# Mutational analysis of a minibinder against chromophore lyase CpcS/CpeS

The target was the chromophore lyase CpcS/CpeS from Cyanophyceae.

Target sequence: MFWKSPKAQEALKELEKPLAIPEPAEPFVLIRRFTPADSTVTKGGIAIVGESWQIEAYDNNTQRFLTNSTDPLRKVILFEVAEPDVQECVLACQFNAKALNTEESIAVSLGVGRPRESGEMRTTSWGRGVLLTEDFQPYEARAYFKKEADAATVQISVQFESSGILQIRDIELLQAPVKSQS

Starting binder sequence: SIDPFIQTYIDPHNPTNIIRIVRDDDGRALLHVLTDAQGRFYVREGGKWVRVSRDELLRILEEVLQ

All structures and mutational effects were computed by comparing predicted interfaces, and none was measured.

## 1. H13Y

Per the model, H13Y probably enhanced recognition of the target. In this binder loop, histidine had made no lasting contact, whereas tyrosine rested against target T133. The larger ring may have reached surface that histidine left uncovered. H13Y was carried forward.

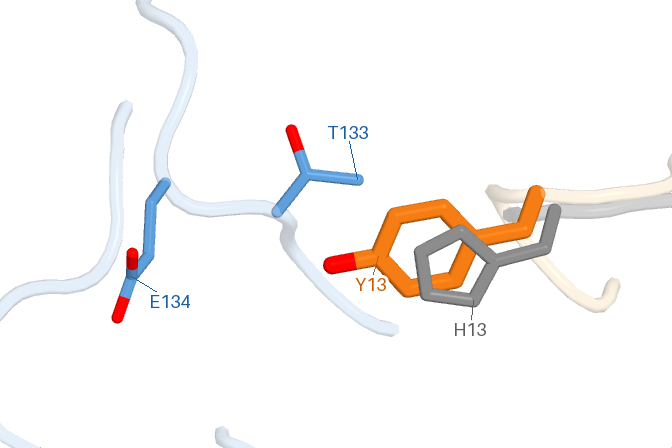
H13Y near target T133 and E134, with the old side chain in gray, the new one in orange and target residues in blue. Dashes in these pictures mark polar contacts in a single prediction; the text goes by what most predictions agree on, which may be fewer bonds.

## 2. Y9N and R20V

The Y9N and R20V mutations were predicted to compromise affinity severely. In the binder's first strand, Y9 had covered target A107, G129, V130 and L131. Asparagine hydrogen-bonded to the target V130 backbone but lost A107. In the second strand, valine still touched target L15 but could not reproduce arginine's hydrogen bonds to the target backbone at L15 and K17. Either loss could have been responsible, and neither mutation was kept.

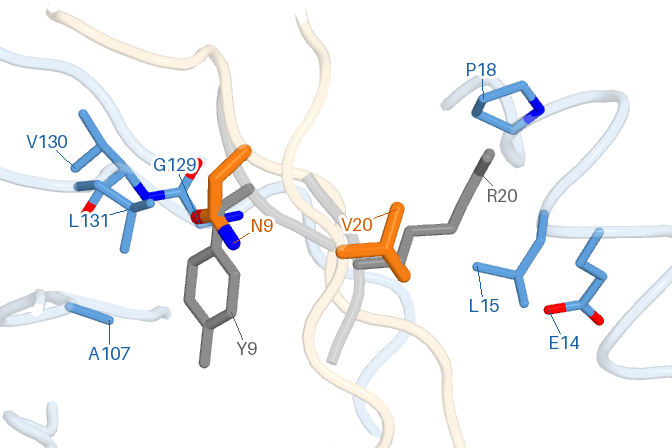
Y9N and R20V with target L15, A107, G129, V130 and L131.

## 3. R28Q

Against the best design so far, R28Q likely tied on predicted binding. Glutamine in this binder loop remained against target D71 but gave up arginine's salt bridge to it. The ion pair therefore seemed to contribute little, as is common where water competes for charges. R28 was retained.

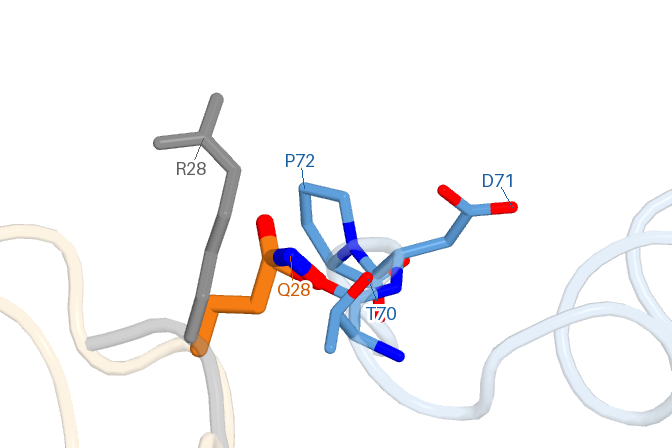
R28Q beside target T70, D71 and P72.

## 4. I6V and Q7E

In the model, I6V with Q7E greatly impaired recognition. In the binder's first strand, I6 had lain against A11, E14 and L15 of the target helix, and the shorter valine kept only E14. Glutamate left target W126, where Q7 had rested. The binder shifted, breaking the backbone hydrogen bond between its T8 and target G129. Reduced nonpolar bulk or the new charge could have caused this, and the pair was discarded.

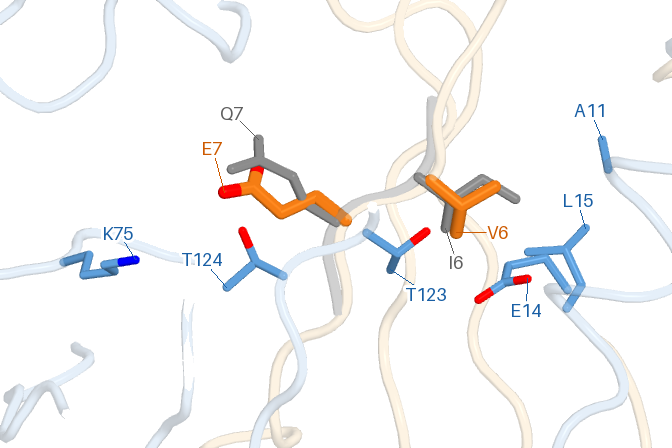
I6V and Q7E with target A11, E14, L15, K75 and T123, the old binder laid onto the new pose.

## 5. P12D

The P12D mutation sharply reduced predicted affinity and was rejected. Proline, in the loop after the binder's first strand, had sat against target L131 and T133. With aspartate, the binder could not be placed reliably. A rigid, nonpolar ring plausibly both shaped the loop and suited the target leucine better than a carboxylate.

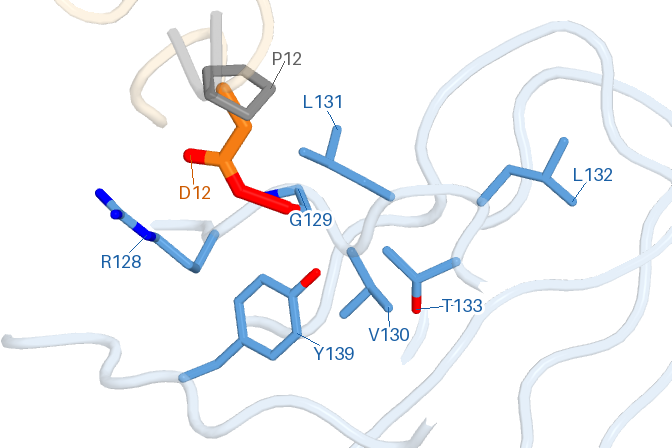
P12D with target residues R128 to T133 and Y139.

## 6. I19Y and L61F

Relative to the best design so far, I19Y with L61F lost heavily on predicted binding. Tyrosine in the binder's second strand still met target L131, and phenylalanine in its helix still met target A8, A11, L12 and L15. However, binder P12 moved from target L131 and T133 to V130 and Y139. One or both aromatic rings may have been too bulky for the original fit. Neither was kept.

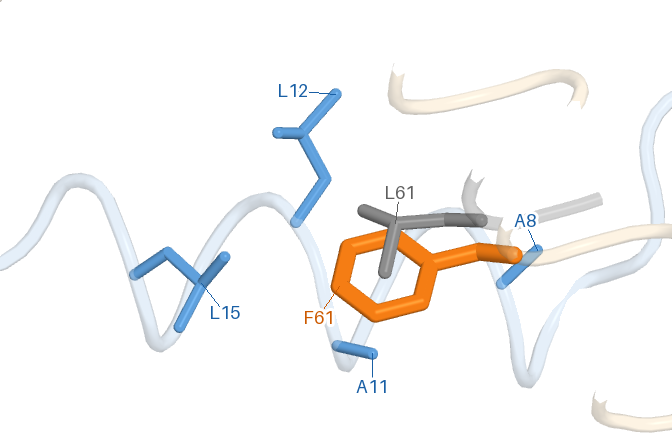
L61F against target A8, A11, L12 and L15.

## 7. L61E

According to the model, L61E strongly impaired recognition. Glutamate in the binder helix retained target A8, A11 and L12 and hydrogen-bonded to the L12 backbone, but lost leucine's contact with target L15. That bond probably could not repay the cost of placing a charge against a nonpolar helix face. Leucine was retained.

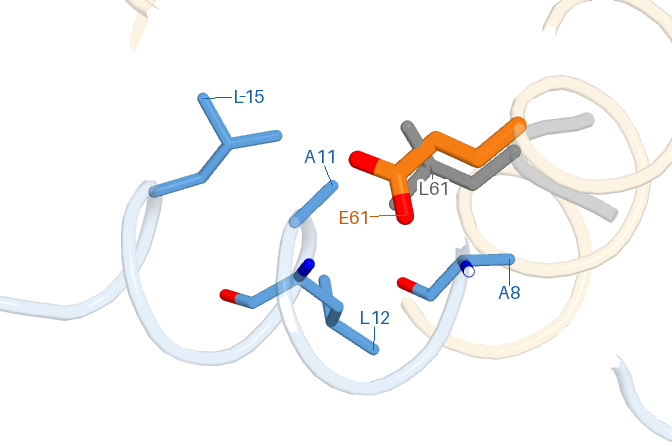
L61E against target A8, A11, L12 and L15.

## 8. P12D and Y13K

The P12D and Y13K mutations were computed to weaken affinity greatly. Both binder loop residues lost target T133: aspartate also left target L131 and only grazed S105, while lysine found no stable partner. The binder shifted, and its F5 and Q7 left target W126. Since P12D had been damaging alone, lysine evidently offered no rescue, and the pair was dropped.

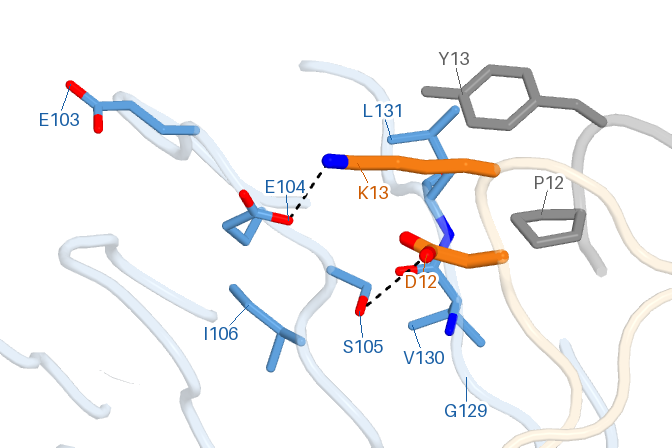
P12D and Y13K with target E104, S105, V130 and L131.

## 9. A29V

Compared with the best design so far, A29V fell far behind in predicted binding. Alanine in this binder loop had only brushed target E161, whereas valine's backbone hydrogen-bonded to target T70. Other hydrogen bonds formed, but those from binder S1 and I2 to target K7 disappeared, as did the backbone pairing of binder I10 with target G129. The branched side chain may have reshaped the loop and disturbed distant contacts. It was not adopted.

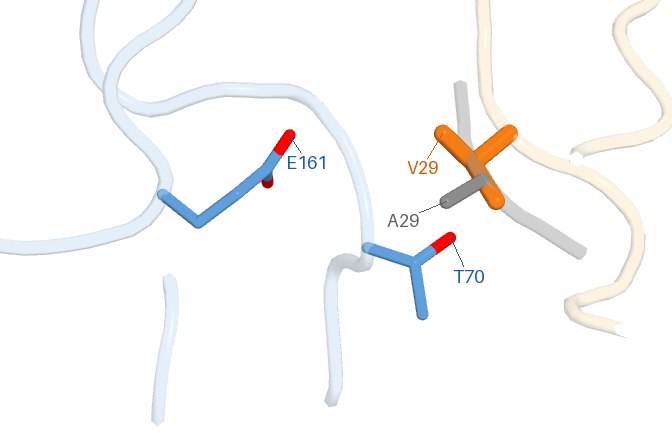
A29V with target T70 and E161.

## 10. Q7W and R23K

Per the model, Q7W with R23K severely impaired recognition. In the binder's first strand, Q7 had rested on target W126; in the second, R23 had lain against target Q159 and formed a salt bridge with E161. The mutant had no dependable placement, so excess tryptophan bulk could not be distinguished from the loss of arginine's broad charged group. Both mutations were rejected.

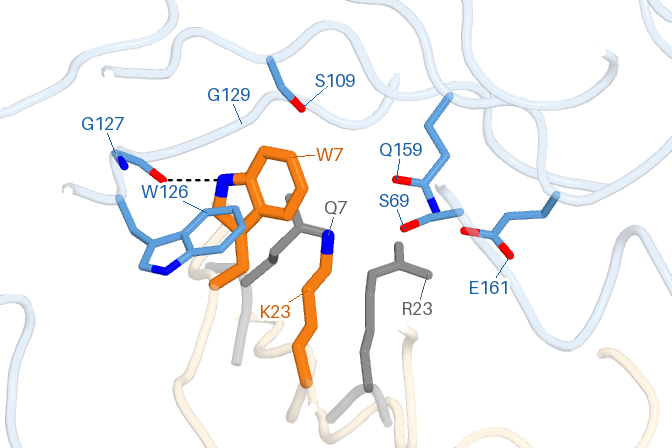
Q7W and R23K with target W126, Q159 and E161.

## 11. T8E and D25L

The T8E and D25L mutations boosted predicted affinity. In the binder's first strand, glutamate preserved threonine's backbone pairing with target G129, while adding a salt bridge to target R128, a hydrogen bond to the target L19 backbone and packing against both. Binder I10 gained backbone pairing with target L131, although binder S1 and I2 lost their bonds to target K7. Loop position 25 made no persistent contact with either side chain. Glutamate's reach and charge offered the likelier explanation, but neither mutation was tested alone. Both were carried forward.

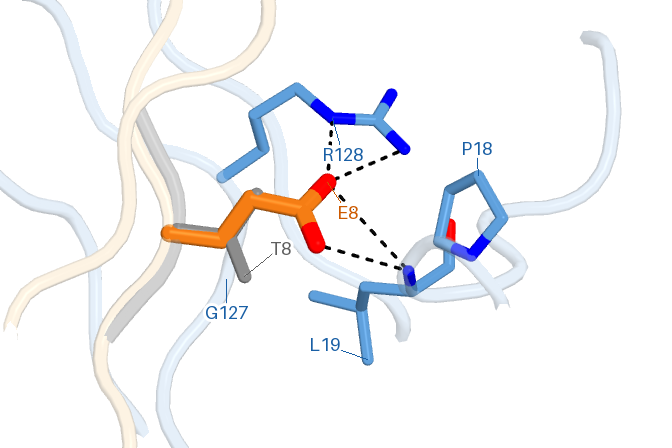
T8E with target P18, L19, G127 and R128.

## 12. L61M and L65A

Against the best design so far, L61M with L65A lost by a wide margin on predicted binding. Both binder helix positions gave up target A8, although methionine kept target A11, L12 and L15. Binder I10 also lost its pairing with target L131. A more flexible side chain, a smaller one, or both may have loosened the helix packing. Both leucines were retained.

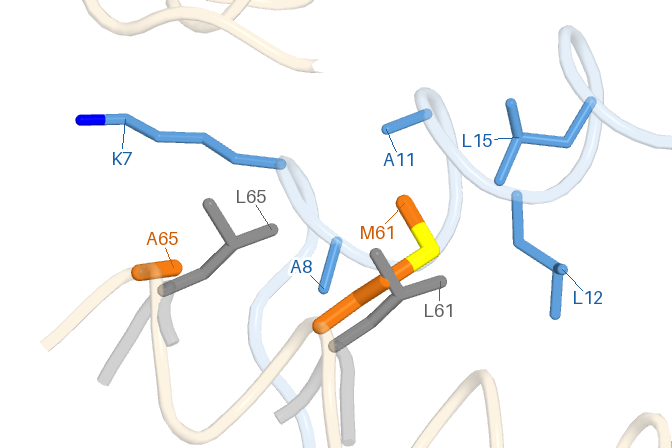
L61M and L65A with target A8, A11, L12 and L15.

## 13. D26Q

In the model, D26Q probably left recognition intact. Aspartate in this binder loop had only skimmed target D71 and P72, and glutamine likewise skimmed P72. The charge apparently mattered little at so peripheral a position. The mutation was not carried forward.

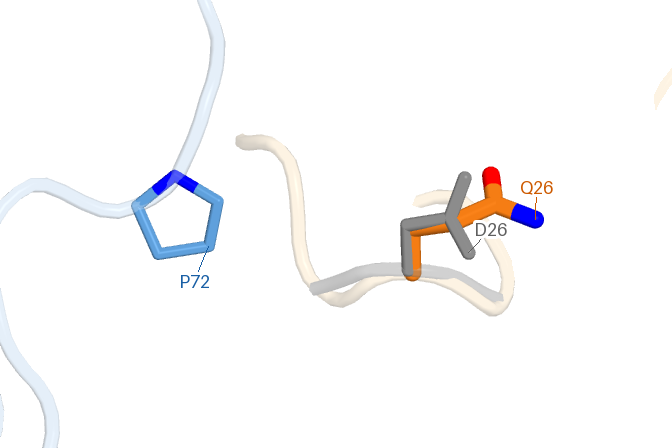
D26Q beside target P72.

## 14. L57P

The L57P mutation greatly compromised predicted affinity. Leucine in the binder helix had packed against target L12, whereas proline made only marginal contact with target L15. Lacking an amide hydrogen, proline may also have distorted the helix, consistent with the distant loss of binder I10's contacts with target V130 and L131. It was discarded.

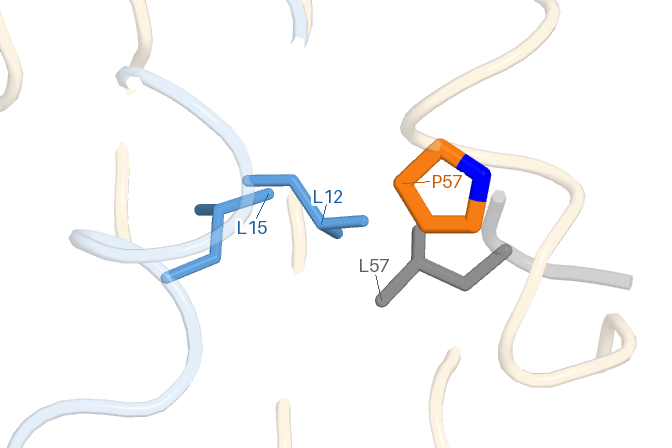
L57P with target L12 and L15.

## 15. I19L

Relative to the best design so far, I19L lost substantially on predicted binding. Both isomers touched target L131 from the binder's second strand, so the direct contact did not explain the result. Binder Y9 and I10, however, lost target V130. Isoleucine's β-branched shape, also absent in the earlier tyrosine variant, may have supported the neighboring strand. I19 was retained.

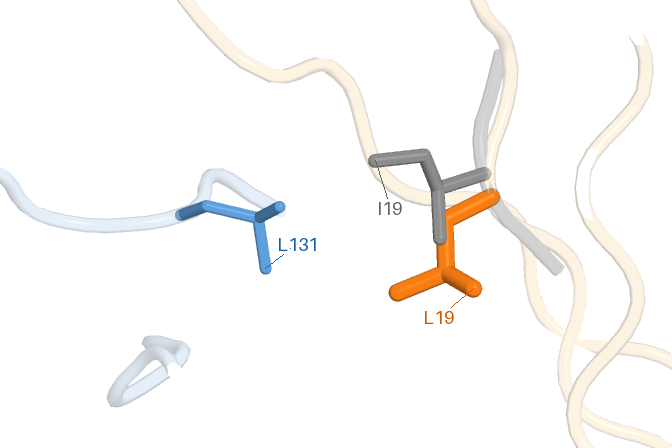
I19L against target L131.

## 16. I10L

According to the model, I10L strongly impaired recognition. Isoleucine in the binder's first strand had packed against target R128 and V130 and paired by backbone with G129 and L131. Leucine touched target L19 and R128 but lost that pairing, and binder E8 lost its salt bridge. Because β-branched residues favor extended backbones, isoleucine probably held the strand in position better. The mutation was rejected.

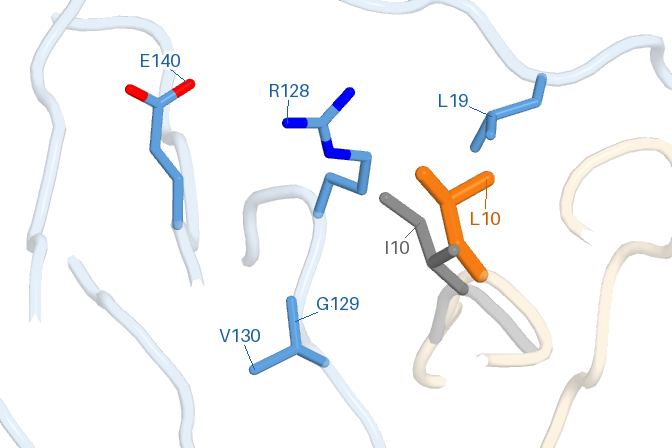
I10L with target L19, R128, G129 and V130.

## 17. Q7L

The Q7L mutation was predicted to reduce affinity drastically and was not kept. Glutamine in the binder's first strand had lain against target W126, and with leucine no reliable arrangement emerged. Together with the glutamate and tryptophan designs, which carried other mutations, this suggested a preference for a slender, neutral, polar side chain.

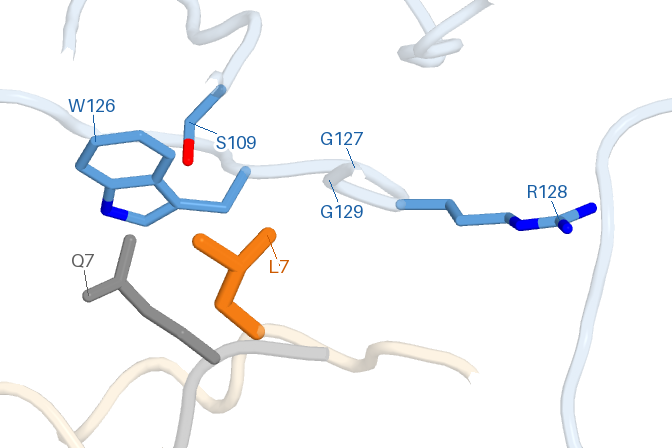
Q7L with target S109 and W126 to G129.

## 18. S1T and P12A

Compared with the best design so far, S1T with P12A fared far worse in predicted binding. At the binder's N-terminus, serine and threonine were both only loosely near target K7. Alanine lost proline's packing on target L131 and T133, and the binder shifted, separating its Q7 from target W126 and breaking E8's salt bridge. Loss of proline was the likelier cause, given P12D, although it was not isolated here. The pair was discarded.

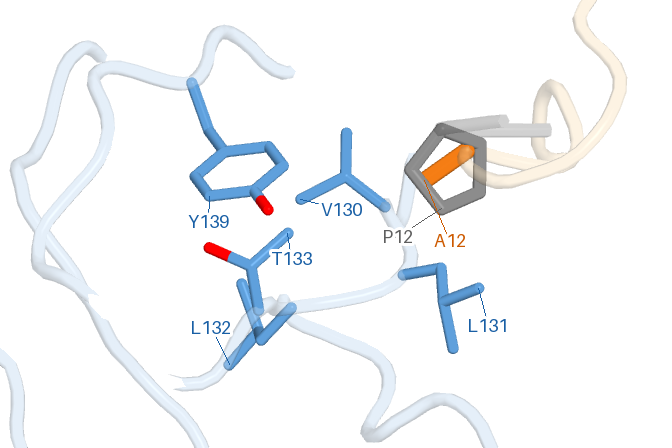
P12A with target V130, L131, T133 and Y139.

## The final design and the target's preferences

The best design overall was design 11, carrying T8E, H13Y and D25L. Its interface was modelled with confidence, and its predicted binding was far better than that of the starting binder.

Final binder sequence: SIDPFIQEYIDPYNPTNIIRIVRDLDGRALLHVLTDAQGRFYVREGGKWVRVSRDELLRILEEVLQ

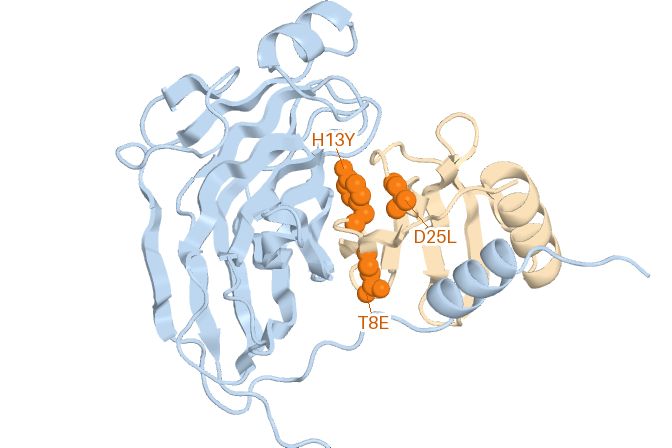
The final complex, with the target in pale blue, the binder in pale orange and side chains that differ from the start as orange spheres.

The predictions favored a binder strand paired with the target backbone at G129 and L131. Along it, they favored neutral Q7 against target W126, acidic E8 beside target R128, aromatic Y9 over target A107 and G129 to L131, and β-branched I10, with I19 alongside. The following loop did best with rigid P12 and aromatic Y13 at target T133.

On the target helix, the predictions favored aliphatic residues covering A8, A11, L12 and L15, supplied by binder I6, L57, L58, L61 and L65. Binder R20, R23, R44 and R54 added polar contacts with the target's L15 backbone, E161, E104 and E16, respectively, although their individual value was not established.

Binder positions 26 and 28 tolerated glutamine. The predictions disfavored acidic residues at binder positions 12 and 61, proline at 57, valine at 29, and leucine at 7, 10 or 19, even where the exchange looked conservative.